Substitutions in a minibinder designed against Protein MOTHER of FT and TF 1

The target was Protein MOTHER of FT and TF 1, from Mesangiospermae.

Target sequence: MAASVDPLVVGRVIGDVVDMFIPTLSVSVYFGSKHVTNGCDIKPSIAISPPKVAISGHSDELYTLVMTDPDAPSPSEPSMREWVHWIVVDIPGGTNPNRGKEILPYVGPRPPVGIHRFILVLFRQKAPLGLVDQPPTRANFNTRYFAGNLDLGLPVATVYFNSQKEPASKRR

Starting binder sequence: MSEYEYNRAYAMRILSQVRGVLRELRAMSQSARVRDELDFYEYVERFIERFLANLEREYLRSLQ

The predicted pose of the binder on its target:
Amino acid sequence: MAASVDPLVVGRVIGDVVDMFIPTLSVSVYFGSKHVTNGCDIKPSIAISPPKVAISGHSDELYTLVMTDPDAPSPSEPSMREWVHWIVVDIPGGTNPNRGKEILPYVGPRPPVGIHRFILVLFRQKAPLGLVDQPPTRANFNTRYFAGNLDLGLPVATVYFNSQKEPASKRR
Amino acid sequence: MSEYEYNRAYAMRILSQVRGVLRELRAMSQSARVRDELDFYEYVERFIERFLANLEREYLRSLQ
């Protein structure tokens, strides 16, 4: 019987986006009533607006959230790896991104080809970041370099979901 | 449990899972797919081993 393996390893999130880390922060992510668990499927139509993200931690600690897609434009040829969807800094522990400073506005999943992974990464800040420049483009974003440039260290929490282009549908 | 002990135990658990997968992959008939999986899991194994070595080094330094 094969041993159970951590979903971040199986999903290649460790490796493709982040290095090995110790998950020390609890995070919950919801699109509407849909709870995001590692590797779950999220339709783009329910993710147009930002998800509800609640983090644990002490209120005098600050966190940075990054949402990124390593599979853009397609998983077989991810020439824009990574495409960054959202960046929020200075989020107080025990709160949510609305209490932080949004430096890159949320753009929901719109995968043009194939099934893409969308990874939410949380970092614990060593100090308030305040004004942080936006990346010049969302394409070719590097989460590791971003974290290194801001001295964020390794992630403290990561959750990911899968999303793919929806077939056209009619509502009555 | 100390922060060091917790972090080491977590990393050792993931390492054990990865080594279990590697053992199974090494017993399979080789194919391009199996080789890709081997390359990936060997990469992850090396990362975790380096992580553990660094964790221990930092812990020992903190005892000075």

All structures and outcomes below were computed rather than measured, and remain plausible but untested predictions.

Asn7→Ser + Gln30→Met had a positive predicted effect relative to the starting binder. In helix 1, Ser7 lay against target Ile22 as asparagine had, and neighbouring binder Tyr6 gained a hydrogen bond to the backbone of target Pro23. Loop residue 30 made no lasting contact in either form. Neither substitution could be credited alone, and both were carried into the template, the best design so far and the basis for the next mutant.

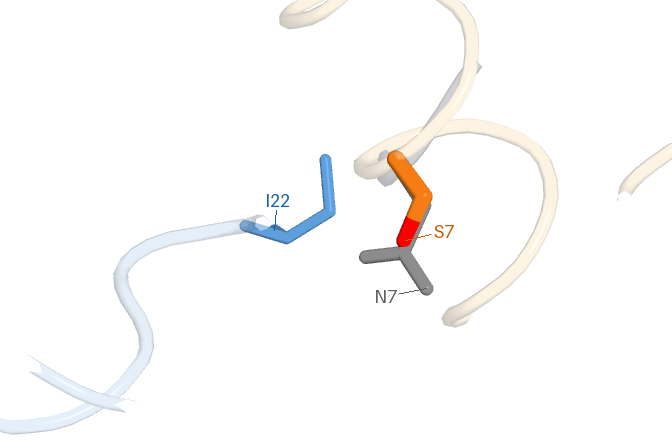
Asn7→Ser beside target Ile22, with the old side chain in gray, the new one in orange and the target residue in blue. Dashes in these pictures mark polar contacts in a single prediction; some don't hold up in repeat predictions, and the text doesn't count them.

For Ser7→Pro + Tyr43→Arg, the predicted effect was negative. Pro7 still met target Ile22, but binder Tyr6 lost its hydrogen bond. In helix 2, Arg43 gave up the tyrosine's faint contacts with target Gly15 and Arg144. Proline may have disturbed helix 1, although its contribution was not isolated.

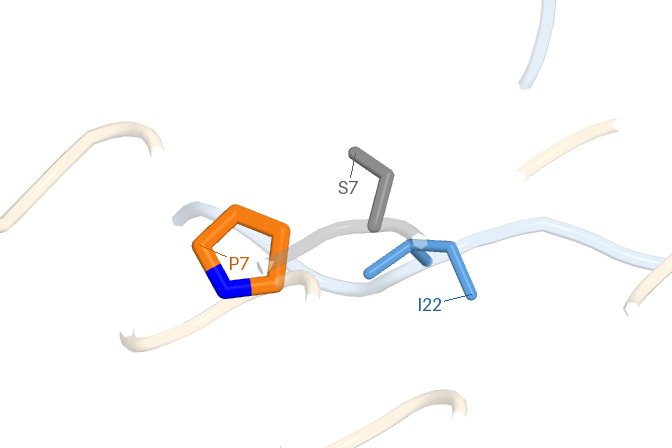
Ser7→Pro with target Ile22.

Tyr43→Lys had a strongly positive predicted effect and entered the template. The tyrosine had grazed target Gly15 and Arg144, whereas the lysine grazed Gly15 and Asp16. Elsewhere, binder Tyr6 lost its hydrogen bond, and binder Phe40 and Phe47 drew away from target Val9 and Asp19, respectively. Shedding a poorly accommodated ring may have helped, but the contacts did not explain so large a gain.

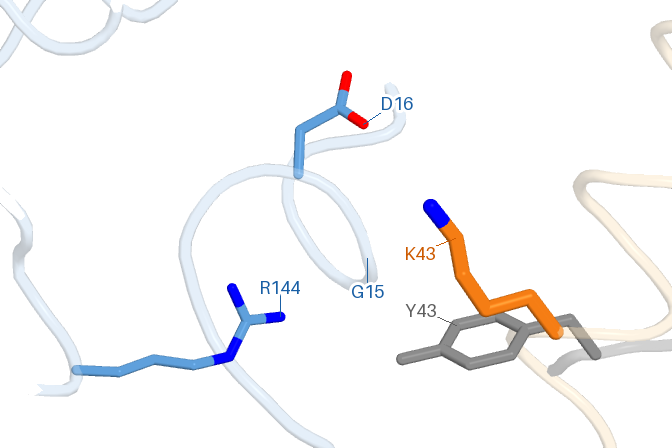
Tyr43→Lys with target Gly15, Asp16 and Arg144.

The predicted effect of Phe47→Leu was positive, and this mutant became the template. The helix 2 phenylalanine had rested on target Gly15, while leucine lightly touched Gly15, Asp19 and Met20. A smaller aliphatic side chain possibly fitted this target loop more easily.

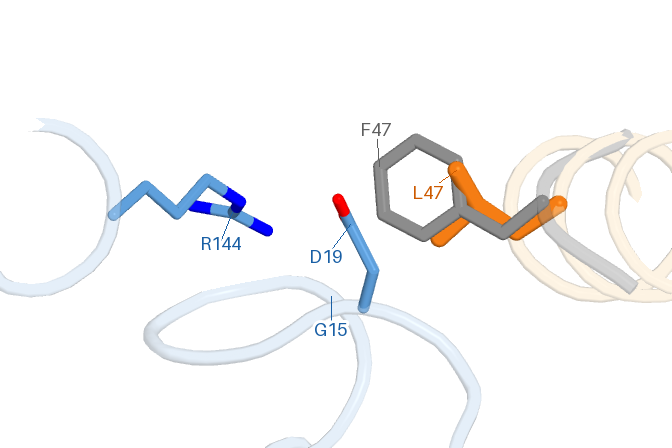
Phe47→Leu with target Gly15, Asp19 and Arg144.

Ala11→Leu gave a negative predicted effect. In helix 1, alanine had only brushed target Met20, whereas leucine pressed against Met20 and Ile22. Binder Tyr6, Phe40 and Phe51 also gained contacts, but binder Tyr10 lost its packing against target Ile22. The larger side chain may have crowded its neighbour at a cost that the added contacts did not repay.

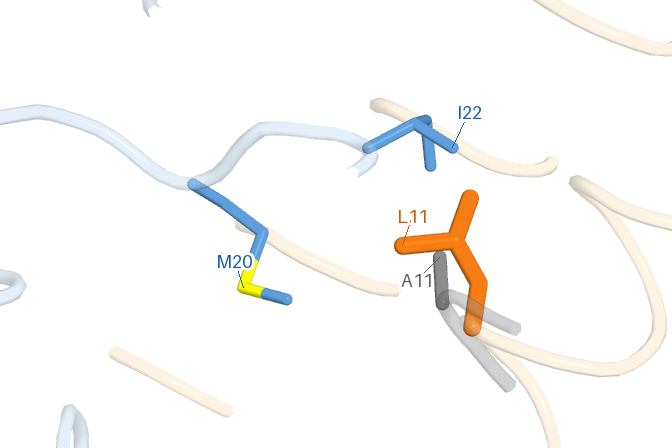
Ala11→Leu with target Met20 and Ile22.

With Ala11→Leu + Ile14→Leu, the predicted effect was strongly negative. Leu11 met target Ile22, and binder residue 14, a helical turn away, exchanged target Asp6 for Val9 while keeping Met20. Binder Tyr10 lost contact with target Met20. Since this mutant fared worse than Ala11→Leu alone, the altered branching at position 14 probably added a penalty, at least beside Leu11.

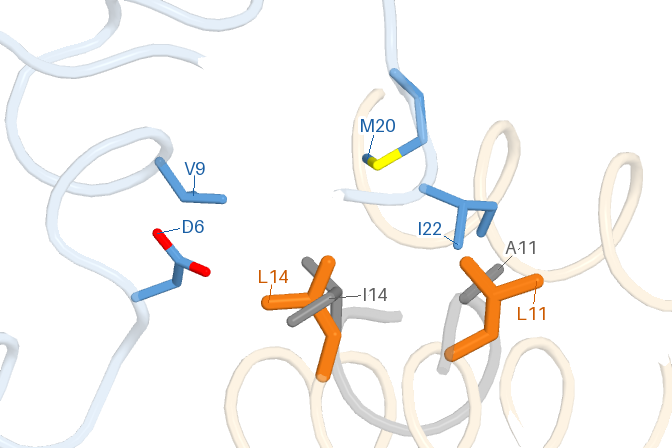
Ala11→Leu + Ile14→Leu with target Asp6, Val9, Met20 and Ile22.

Lys43→Gln was predicted to be neutral, so the template kept lysine. Glutamine only skimmed target Gly15, against which lysine packed in the current template. Tolerance of an uncharged residue suggested that the earlier gain owed more to removing tyrosine than to adding a positive charge.

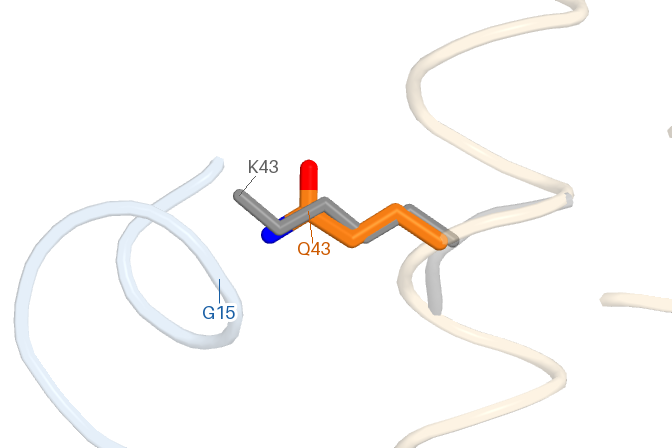
Lys43→Gln with target Gly15.

A negative effect was predicted for Gln17→His. From helix 1, glutamine had lain against target Ser4 and Val5 and formed a hydrogen bond to the backbone of target Asp6. Histidine retained only the Val5 contact, and binder Glu24 parted from target Met1. The rigid ring probably could not reach the backbone as the flexible amide had.

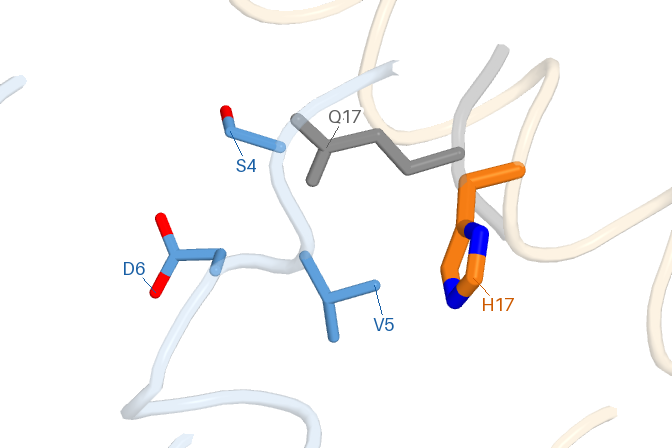
Gln17→His with target Ser4, Val5 and Asp6.

Val44→Met + Ile48→Met, both in helix 2, had a negative predicted effect. Residue 44 moved from target Val9 to target Ile14, while residue 48 stayed on target Met20. Binder Leu47 settled onto that methionine, and binder Phe51 traded target Leu154 for Phe21. Long, flexible side chains may have unsettled packing that suited compact ones, but neither substitution was tested alone.

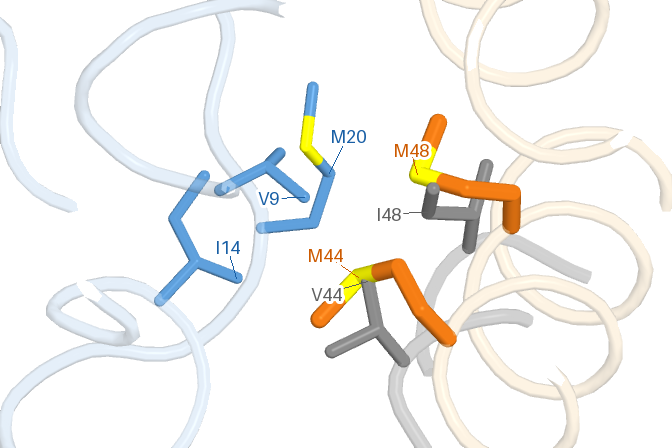
Val44→Met + Ile48→Met with target Val9, Ile14 and Met20.

For Ile14→Asn + Ile48→Leu, the prediction was a large negative effect. Asn14 lost the isoleucine's contact with target Met20 and scarcely reached target Asp6, whereas Leu48 remained on Met20. Binder Tyr10 also left that methionine, and binder Gln17 lost its backbone hydrogen bond. A polar amide in this hydrophobic cluster was a plausible cause, though Leu48 may have contributed.

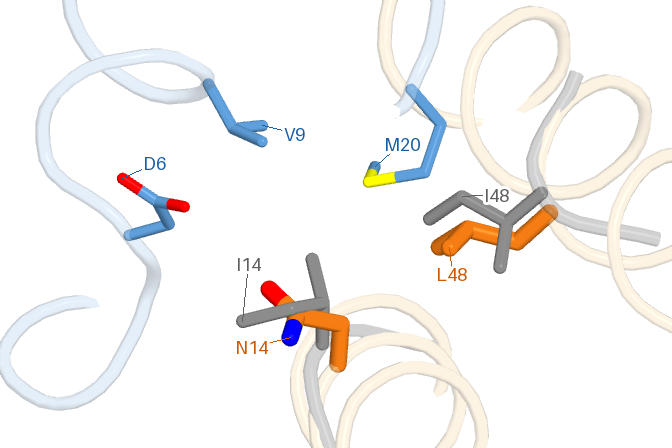
Ile14→Asn + Ile48→Leu with target Asp6, Val9 and Met20.

Phe40→Asp made no appreciable predicted difference and was not retained. The helix 2 ring had covered target Arg12 and Gly15. Aspartate stayed against Arg12 and formed a salt bridge with it, but binder Asp36 and Glu37 lost their own bridges to that arginine. The new charge pair apparently just replaced the existing ones.

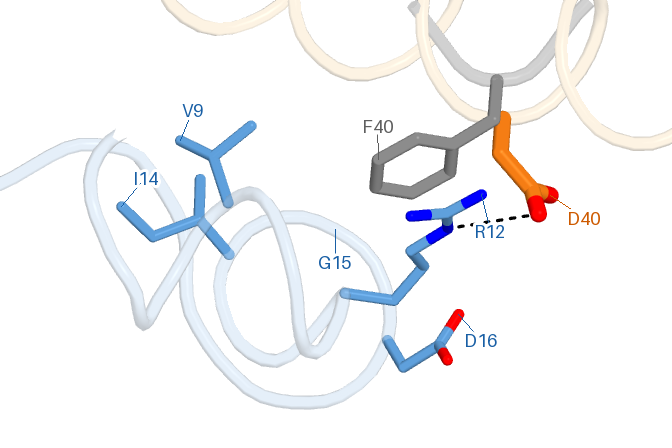
Phe40→Asp with target Val9, Arg12, Ile14, Gly15 and Asp16.

The predicted effect of Ile14→Val was neutral, leaving the template unchanged. Valine no longer packed against target Asp6 but kept target Met20. A β-branched hydrophobic side chain on that methionine thus appeared sufficient at this position.

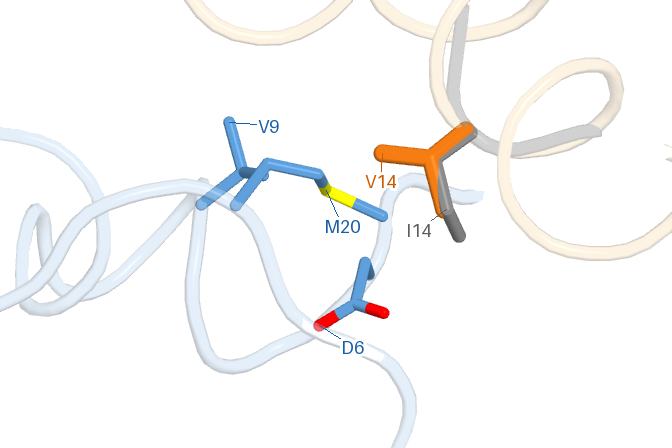
Ile14→Val with target Asp6, Val9 and Met20.

Tyr6→Leu had a negligible predicted effect and was not carried forward. Leucine lacked the tyrosine's contact with target Ile22, and binder Glu24 lost target Met1. The ring near the start of helix 1 seemed dispensable, perhaps because other binder residues also covered Ile22.

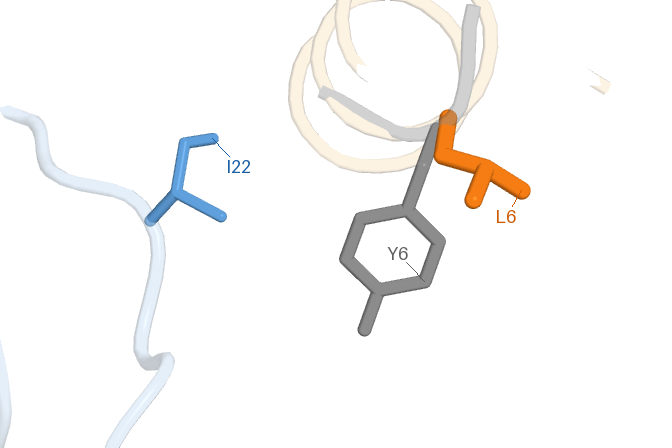
Tyr6→Leu with target Ile22.

Phe51→Met produced a negative predicted effect. In helix 2, phenylalanine had spanned target Met20, Ile22 and Leu154. Methionine kept the first two and reached target Phe21, but lost Leu154. New contacts by binder Tyr6 and Phe40 did not compensate, suggesting that a broad ring filled this hydrophobic patch better than a slender chain.

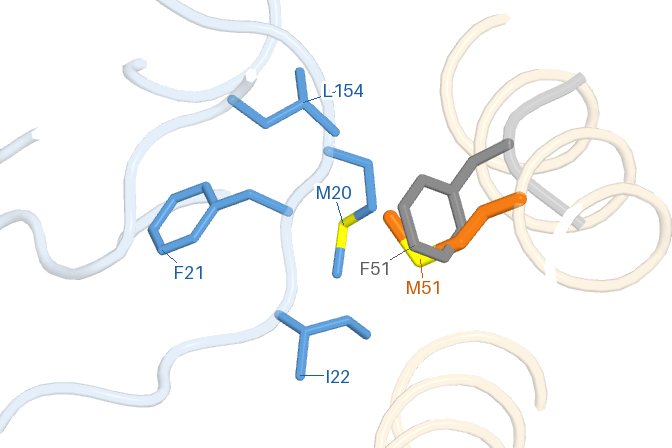
Phe51→Met with target Met20, Phe21, Ile22 and Leu154.

Ile48→Leu + Phe51→Glu was strongly negative in its predicted effect. Leu48 preserved the contact with target Met20, but Glu51 lost that residue and only grazed target Ile22 and Leu154. A carboxylate was probably ill suited to this nonpolar surface, although the share due to Leu48 remained unknown.

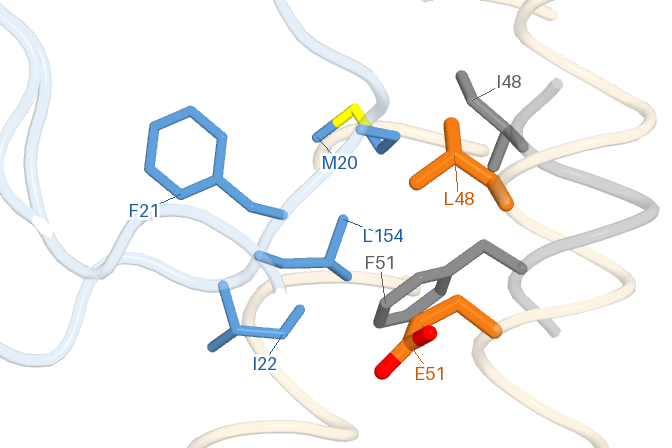
Ile48→Leu + Phe51→Glu with target Met20, Phe21, Ile22 and Leu154.

For Glu24→Arg, essentially no effect was predicted, and glutamate was kept. This helix 1 residue had leaned on target Met1, whereas arginine found no stable partner on the target. Neither the charge nor the contact with the target's N terminus appeared important.

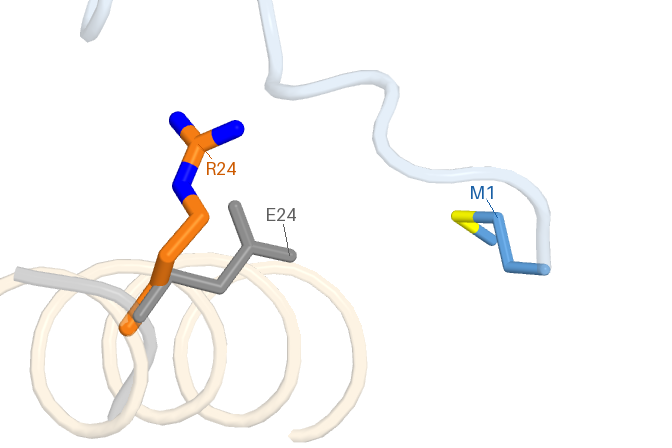
Glu24→Arg with target Met1.

Tyr41→Met had a neutral predicted effect and was not adopted. Methionine packed from helix 2 against target Val9 just as tyrosine had, while binder Glu24 lost target Met1. Nonpolar contact with the valine seemed to be enough, without a ring or hydroxyl group.

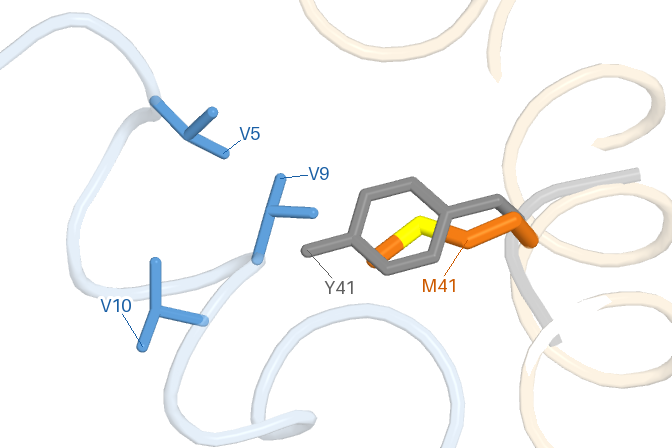
Tyr41→Met with target Val5, Val9 and Val10.

The best design overall carried Asn7→Ser + Gln30→Met + Tyr43→Lys + Phe47→Leu. Their combined predicted effect relative to the start was strongly positive, and the interface was modelled with confidence.

Final binder sequence: MSEYEYSRAYAMRILSQVRGVLRELRAMSMSARVRDELDFYEKVERLIERFLANLEREYLRSLQ

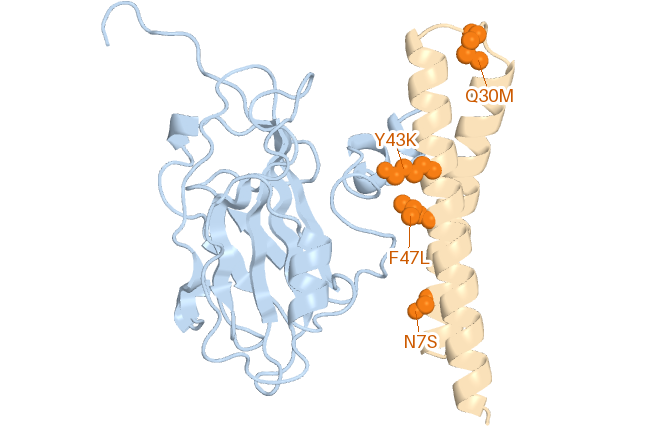
The final complex, with the target in pale blue, the binder in pale orange and the side chains that differ from the start as orange spheres.

Overall, the predictions favoured a binder that covered target Met20, Ile22 and Leu154 with a hydrophobic cluster of Tyr10, isoleucine or valine at position 14, Ile48 and an aromatic Phe51. They also favoured binder Gln17, hydrogen bonded to the backbone of target Asp6. Binder Val44 and either tyrosine or methionine at position 41 covered target Val9, while acidic side chains at binder positions 36 and 37, or alternatively 40, paired with target Arg12. Near target Gly15, lysine or glutamine at binder position 43 and leucine at 47 were preferred to the original aromatic residues.

The predictions disfavoured leucine in place of the small binder Ala11, histidine at 17 and methionine at 51. Proline at 7 with arginine at 43, paired methionines at 44 and 48, and asparagine at 14 or glutamate at 51 alongside Leu48 were also unfavourable, though tested only in those combinations. The favoured designs left the hydrophobic cluster intact and carried smaller side chains along its edge.